The starting design was a 117-residue nanobody (VHH), modelled against a bacterial protein containing a cysteinyl-tRNA ligase anticodon binding domain.

Target sequence: MGQVLGLLPADYAELEEKGGGDLDALMQILIDIRNKLRKEKQFALADEIRDRLKQAGIELKDTPQGTEWKLV

Starting nanobody: QVQLQESGGGLVQPGGSLRLSCAASGSTISNYVLGWYRQAPGKQRELVAAILPGGVTGYADSVKGRFTISRDNAKNTVYLQMNSLKPEDTAVYYCTAFSLRTLAFYWGQGTQVTVSS

Folding the sequences together gives this model.
Amino acid sequence: MGQVLGLLPADYAELEEKGGGDLDALMQILIDIRNKLRKEKQFALADEIRDRLKQAGIELKDTPQGTEWKLV
Amino acid sequence: QVQLQESGGGLVQPGGSLRLSCAASGSTISNYVLGWYRQAPGKQRELVAAILPGGVTGYADSVKGRFTISRDNAKNTVYLQMNSLKPEDTAVYYCTAFSLRTLAFYWGQGTQVTVSS
């Protein structure tokens, strides 16, 4: 029940605490996919992933230790 | 506003195979990131597989080479083919749809997979 009308305020708090697990797991896979696309020189597709995430309010930060993400 | 319904769970012996299906309604799945999570008793829920719009897939290390996620946009359905099943794959499996536009997760009710000799 991704909630009847989307996320409610209490669900946001629970999502942030537990969604740090669910969303973090999804973001790790999305970042892995983006990294593979960049290694294959499919830069347009990799950039589309970054752009869609930014439009949704998720910012990626490429660092020497890997790609990090945060809600903005 | 998407509703998800899983099917195909059951009891299977180690080494066996099982195919999960997830039918979506209320919206088309073509623009969602689709995934399968699982949760064993007493453990945290974990993402097993995800498939992007356009078909690119990703997997947890624990299932790579054994599980395959796929989507059929015409049937509004996502699948998880599970091969070489192990007792540690025993869990409730949840189909998910994630909107990159709204950051909303939509969850099915779950289907039980039990791998036991």
């Amino acid at each position: 029940m991704g909630q009847v009308l989307g996320l409610l305020p209490a669900d946001y708090a629970e999502l942030e605490e537990k969604g740090g697990g669910d969303l973090d797991a999804l973001m790790q896979i999305l970042i892995d996919i983006r990294n593979k696309l960049r290694k294959e020189k499919q830069f347009a597709l990799a950039d589309e992933i970054r752009d869609r995430l930014k439009q949704a309010g998720i910012e990626l930060k490429d660092t020497p230790q890997g790609t990090e993400w945060k809600l903005v | 506003q998407v509703q998800l319904q899983e099917s195909g769970g059951g009891l299977v012996q180690p080494g066996g195979s099982l195919r999960l299906s997830c039918a979506a309604s209320g919206s088309t799945i073509s623009n969602y990131v689709l995934g399968w999570y699982r949760q064993a008793p007493g453990k945290q829920r974990e993402l097993v597989a995800a498939i992007l719009p356009g078909g690119v897939t990703g997997y947890a290390d624990s299932v790579k080479g054994r599980f395959t996620i796929s989507r059929d946009n015409a049937k509004n359905t996502v699948y998880l083919q599970m091969n070489s099943l192990k007792p540690e794959d025993t869990a409730v499996y949840y189909c998910t749809a994630f909107s990159l536009r709204t950051l909303a997760f939509y969850w099915g009710q779950g289907t039980q997979v039990t791998v036991s000799s």

Residues are numbered sequentially along each chain, not by an antibody scheme. All structures and outcomes here came from structure prediction, and none was measured in a laboratory.

The nanobody lay against a largely helical, hydrophobic surface. In its framework, Arg45 formed a salt bridge with target Asp22, Tyr37 hydrogen-bonded to that aspartate's backbone, and Trp107 rested against it, while Leu47 covered target Ala25, Leu26 and Ile29. CDR2 contributed Leu52 and Val56, and CDR3 contributed Phe98, Leu100, Leu103 and Phe105, mostly to nonpolar contacts.

Each step tested one nanobody mutation against the reference, meaning the most favorable design found up to that point.

## Step 1: V56R

Val56 in CDR2, which rested against target Ile33, became arginine. The modelled interaction got weaker, and the starting design remained the reference. The variant could not be placed reliably on the target, but a long, charged side chain probably suited this nonpolar contact poorly.

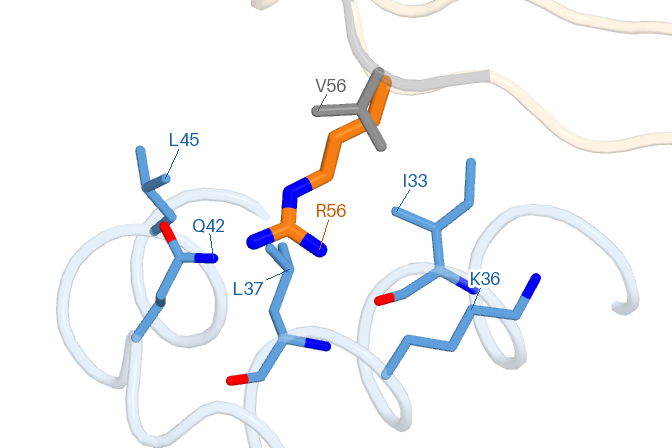
V56R overlaid on the reference pose near target Ile33, Lys36 and Leu37, with the old side chain gray, the new one orange and target residues blue. These views use one predicted model apiece and draw its polar contacts as dashes; the text follows the consensus of the predictions, so the two can differ.

## Step 2: A50L

Ala50 in CDR2 only grazed target Leu26 and Ile29. Replacing it with leucine was predicted to weaken binding, and alanine was kept. No dependable complex emerged. Leucine matched these neighbors chemically, so the likelier difficulty was size: a light contact need not mean there is space to fill.

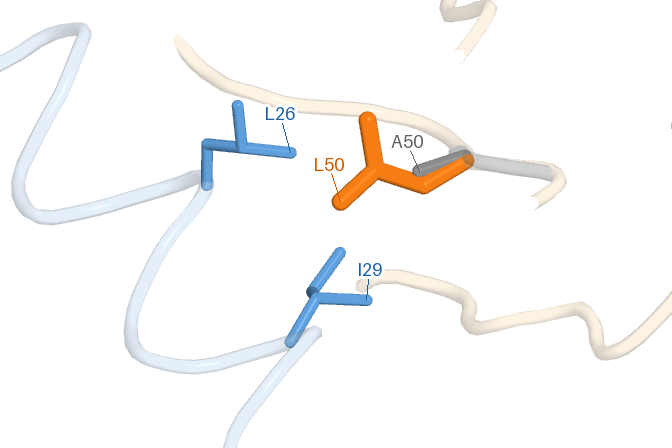
A50L overlaid on the reference pose beside target Leu26 and Ile29.

## Step 3: G58R

Gly58 in CDR2, in slight contact with target Ile29 and Ile33, was changed to arginine. The modelled interaction weakened, so the mutation was dropped. The variant's position was uncertain. Glycine may have allowed the target helix a close approach that a large side chain obstructed.

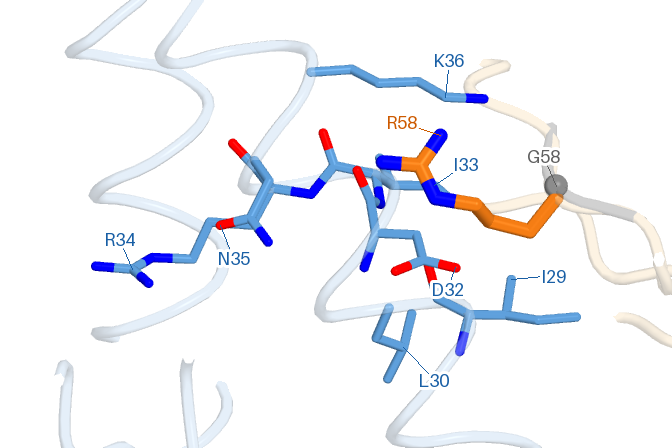
G58R overlaid on the reference pose near target Ile29, Asp32 and Ile33.

## Step 4: L103M

Methionine replaced Leu103, a CDR3 residue lying against target Ala56 and Ile58. Predicted binding was essentially unchanged, and leucine stayed. Methionine held both contacts and also reached target Leu23 as the nanobody shifted. One flexible, nonpolar side chain apparently served about as well as another, despite the added contact.

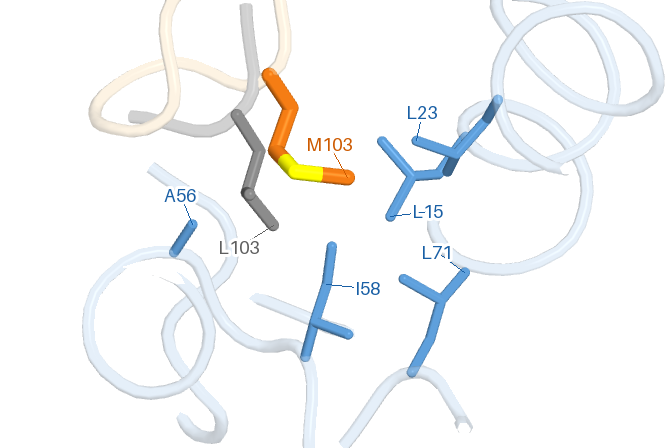
L103M among target Leu23, Ala56 and Ile58.

## Step 5: L52I

Leu52 in CDR2 sat against target Leu30 and Ile49, and was exchanged for its isomer, isoleucine. The modelled interaction got stronger, and this variant became the reference. The nanobody settled differently, with Ile52 keeping target Ile49 and meeting Ile33 in place of Leu30. Since size and polarity hardly changed, shape was the likely cause: isoleucine branches at the beta carbon, nearer the backbone.

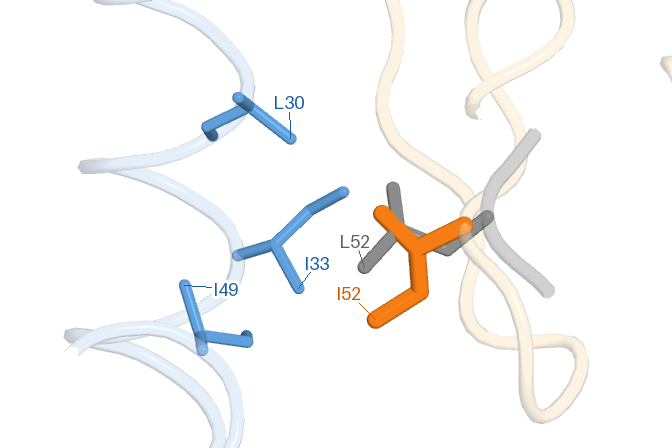
L52I with target Leu30, Ile33 and Ile49.

## Step 6: Y59F

Tyr59 in CDR2 brushed target Ile29. Mutation to phenylalanine, which removed only the hydroxyl group, left the modelled interaction about the same and was not adopted. Phe59 made the same light contact, suggesting that the hydroxyl contributed little.

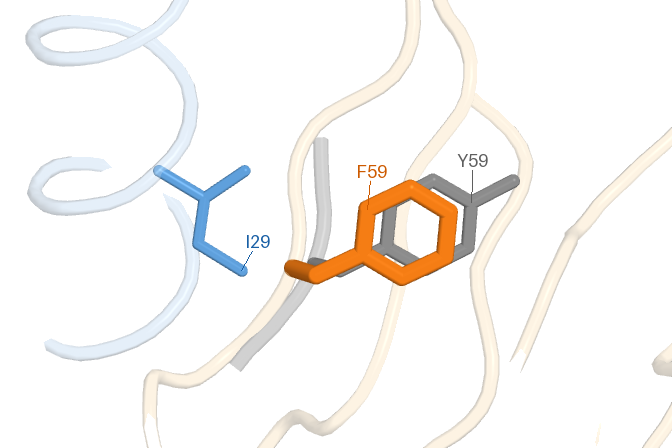
Y59F beside target Ile29.

## Step 7: L103Y

Leu103, the CDR3 contact with target Ala56 and Ile58, was next changed to tyrosine. This was predicted to weaken binding, and the reference stood. The prediction offered no trustworthy arrangement of the two chains. Given that methionine had been tolerated, the rigid ring or its polar tip probably fitted badly.

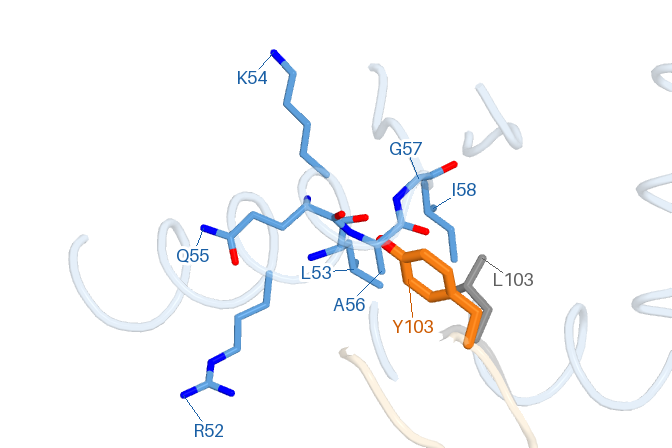
L103Y overlaid on the reference pose near target Ala56, Gly57 and Ile58.

## Step 8: V56P

Proline was substituted for Val56, the CDR2 residue against target Ile33. The modelled interaction became stronger, and the new reference carried both L52I and V56P. Pro56 lay against target Leu37 instead. Its compact ring offered a nonpolar surface, unlike the charged end of arginine, and may also have held the loop in a suitable shape.

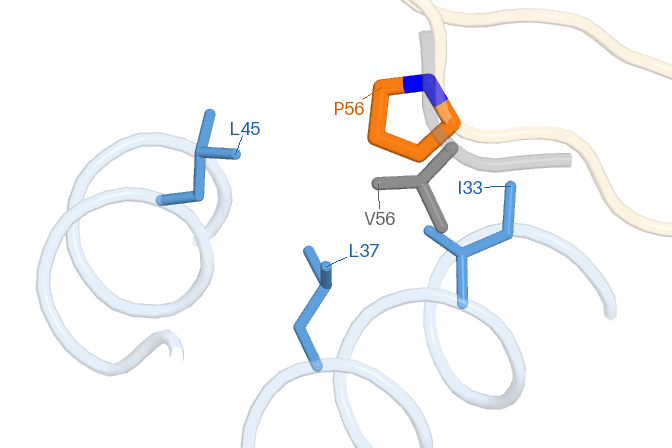
V56P near target Ile33, Leu37 and Leu45.

## Step 9: G58F

Phenylalanine replaced Gly58, which lightly touched target Ile29 and Ile33 from CDR2. The modelled interaction got much weaker, so glycine was retained. The variant had no well-defined place on the target. With both a charged and an aromatic side chain disfavored, lack of room seemed a better explanation than charge.

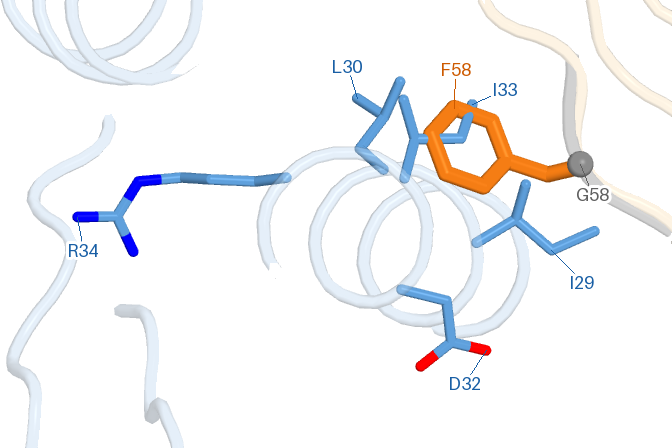
G58F overlaid on the reference pose near target Ile29, Asp32 and Ile33.

## Step 10: P56I

Pro56, now the CDR2 contact with target Leu37, was mutated to isoleucine. Binding was predicted to weaken, and proline stayed. Ile56 touched both target Ile33 and Leu37, so the contacts alone did not explain the loss. Proline's advantage over both valine and isoleucine may have lain in its restraint of the backbone.

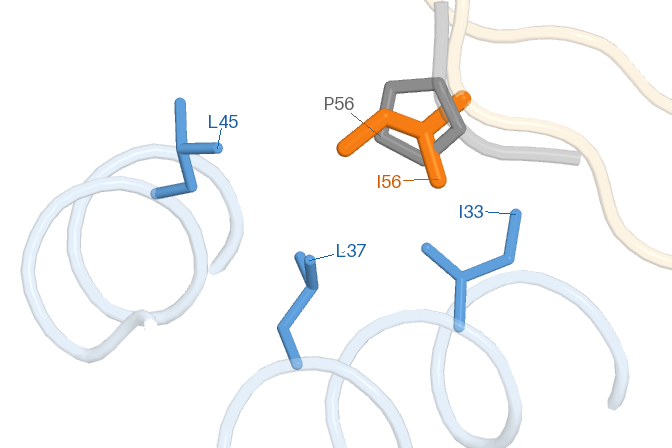
P56I near target Ile33, Leu37 and Leu45.

## Step 11: P53V

Pro53 in CDR2, which just reached target Arg52, became valine. The modelled interaction got weaker, and the mutation was set aside. Val53 made the same glancing contact, leaving no clear cause at the interface. This proline, too, may have helped to shape the loop.

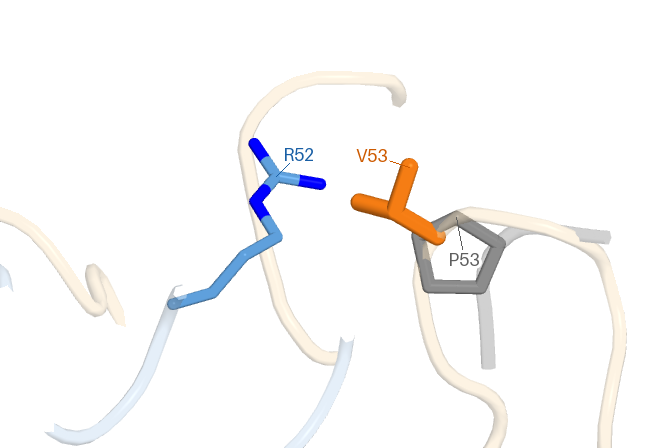
P53V beside target Arg52.

## Step 12: Y59V

Valine was placed at CDR2 position 59, where tyrosine skimmed target Ile29. This was predicted to weaken binding greatly, and the reference was unchanged. No reliable binding arrangement was found. Because phenylalanine had been tolerated, the aromatic ring seemed important, perhaps for supporting the nanobody's own structure.

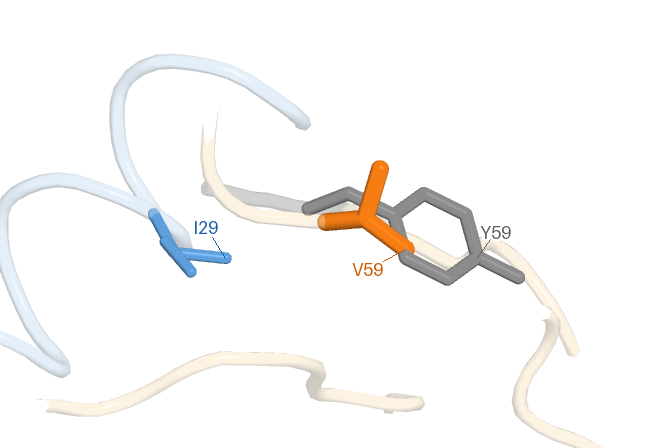
Y59V overlaid on the reference pose near target Ile29.

## Step 13: F98L

Phe98 in CDR3 pressed against target Leu23 and Leu26. With leucine in its place, the modelled interaction became far weaker, and phenylalanine was kept. The variant could not be docked with any certainty. Leucine preserved hydrophobicity but probably could not reproduce the ring's broad, flat surface.

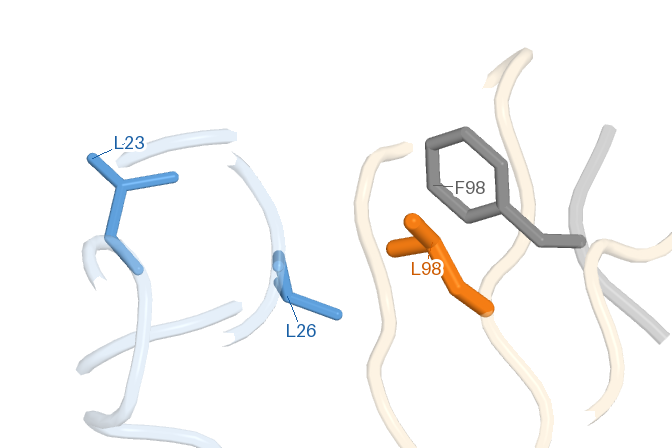
F98L with target Leu23 and Leu26.

## Step 14: L100Y

Leu100 in CDR3, which by now lay against target Arg52 and Leu53, was changed to tyrosine. The mutation was predicted to strengthen binding and joined L52I and V56P in the reference. Tyr100 had the same partners, so the gain presumably came from a closer fit. An aromatic ring can cover both a leucine and the long side chain of an arginine.

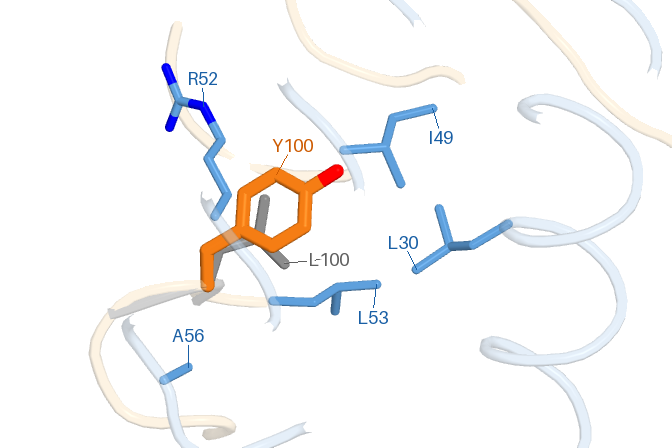
L100Y among target Ile49, Arg52, Leu53 and Ala56.

## Step 15: Y59I

Isoleucine replaced Tyr59, the CDR2 residue at the edge of target Ile29. The modelled interaction weakened sharply, and tyrosine remained. The nanobody moved, and Ile59 made no consistent contact with the target. As with valine, a beta-branched aliphatic side chain seemed unable to stand in for the ring, although the original light contact did not explain so large an effect.

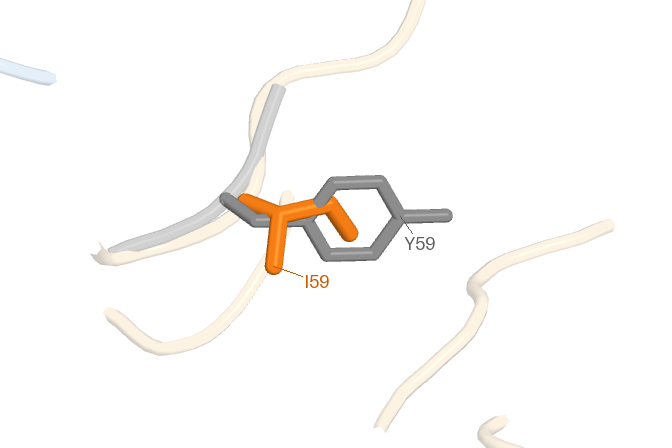
Y59I with the earlier nanobody overlaid on the new pose, and no target residue close enough to be drawn.

## Step 16: Y100S

Tyr100, covering target Arg52 and Leu53 from CDR3, was shortened to serine. Predicted binding weakened, so tyrosine was retained. Ser100 only grazed target Arg52 and Ala56 and no longer reached Leu53. A hydroxyl alone was evidently insufficient, which pointed to the ring's surface as the source of tyrosine's advantage.

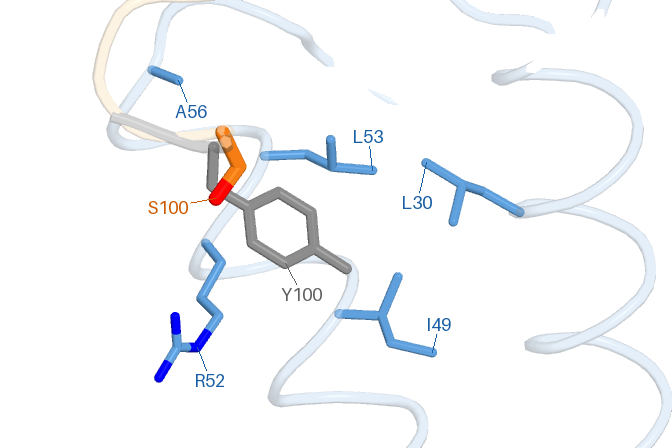
Y100S near target Arg52, Leu53 and Ala56.

## Step 17: G58L

Gly58 in CDR2, close to target Ile29 and Ile33, was mutated to leucine. The modelled interaction got much weaker, and the mutation was discarded. The complex was again poorly defined. Charged, aromatic and aliphatic replacements had all fared worse, consistent with a tight space or a backbone shape that needed glycine.

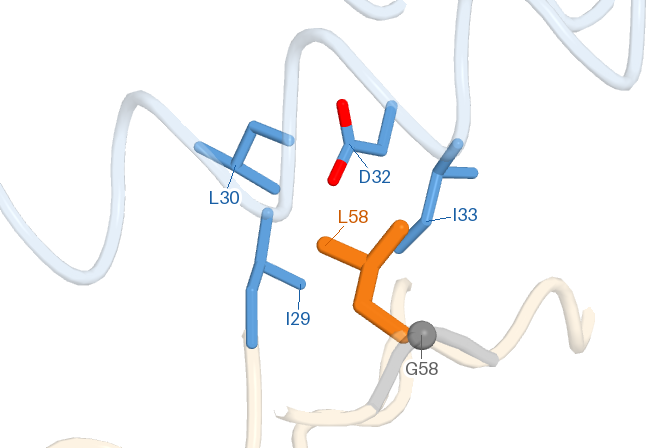
G58L overlaid on the reference pose near target Ile29, Asp32 and Ile33.

## Step 18: F98P

Proline replaced Phe98, the CDR3 ring against target Leu23 and Leu26. A large weakening of binding was predicted, and the reference stood. Pro98 touched target Leu26 but lost Leu23. Like leucine, it was probably too small to cover this patch, and it may also have distorted the start of the loop.

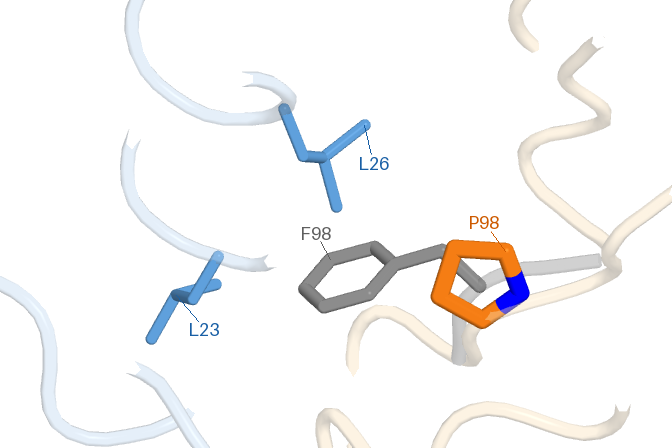
F98P with target Leu23 and Leu26.

## Step 19: I52V

Ile52 in CDR2, lying against target Ile33 and Ile49, was trimmed to valine. The modelled interaction got stronger, and this variant became the reference. Val52 touched target Leu30, Ile33 and Ile49 only lightly, while nanobody Asn31 in CDR1 gained a hydrogen bond to target Arg52. Valine kept the beta branch with less bulk, which may have let neighboring loops settle closer.

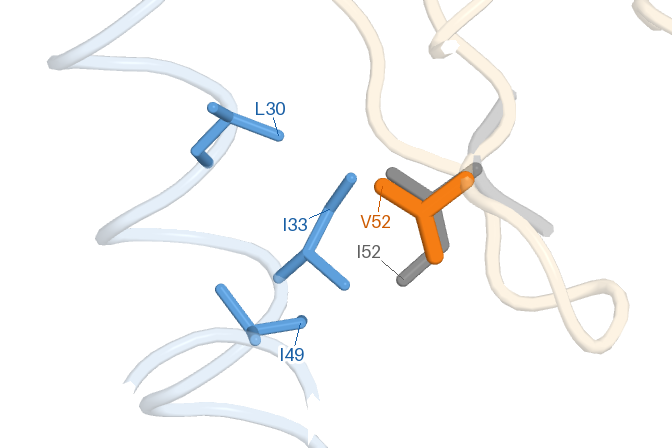
I52V with target Leu30, Ile33 and Ile49.

## The resulting design

The best design overall carried L52V, V56P and L100Y. It was predicted to bind much more strongly than the starting nanobody, and its interface was modelled with confidence.

Final nanobody: QVQLQESGGGLVQPGGSLRLSCAASGSTISNYVLGWYRQAPGKQRELVAAIVPGGPTGYADSVKGRFTISRDNAKNTVYLQMNSLKPEDTAVYYCTAFSYRTLAFYWGQGTQVTVSS

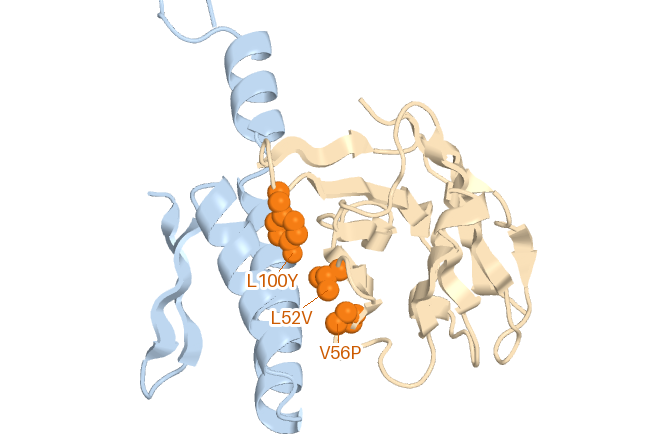
The whole final complex, with the target pale blue, the nanobody pale orange and side chains that differ from the start as orange spheres.

## What the predictions favor

The predictions favored close nonpolar coverage of the target's helices, with a few polar contacts. Target Leu23 and Leu26 were best served by an aromatic ring at nanobody position 98, accompanied by Phe105. Target Arg52 and Leu53 favored another ring, Tyr100, whereas Ala56 and Ile58 suited a flexible nonpolar residue at nanobody position 103, either leucine or methionine.

In CDR2, compact residues were preferred: valine at 52, proline at 53 against target Arg52, proline at 56 against target Leu37, alanine at 50 and glycine at 58. Position 59 favored an aromatic ring despite its slight contact.

Other nanobody residues carried the final interface but were never varied, so their preferences remained untested. Tyr37, Arg45 and Trp107 gathered around target Asp22, Leu47 covered target Ala25, Leu26 and Ile29, Val33 met target Leu30, and Asn31 hydrogen-bonded to target Arg52.

On the nanobody, the predictions argued against bulk at 50 or 58, arginine at 56, tyrosine at 103, replacing the CDR2 prolines with branched residues, and removing the rings at 59, 98 or 100. Throughout, side-chain shape appeared to be a better guide than the number of target residues touched.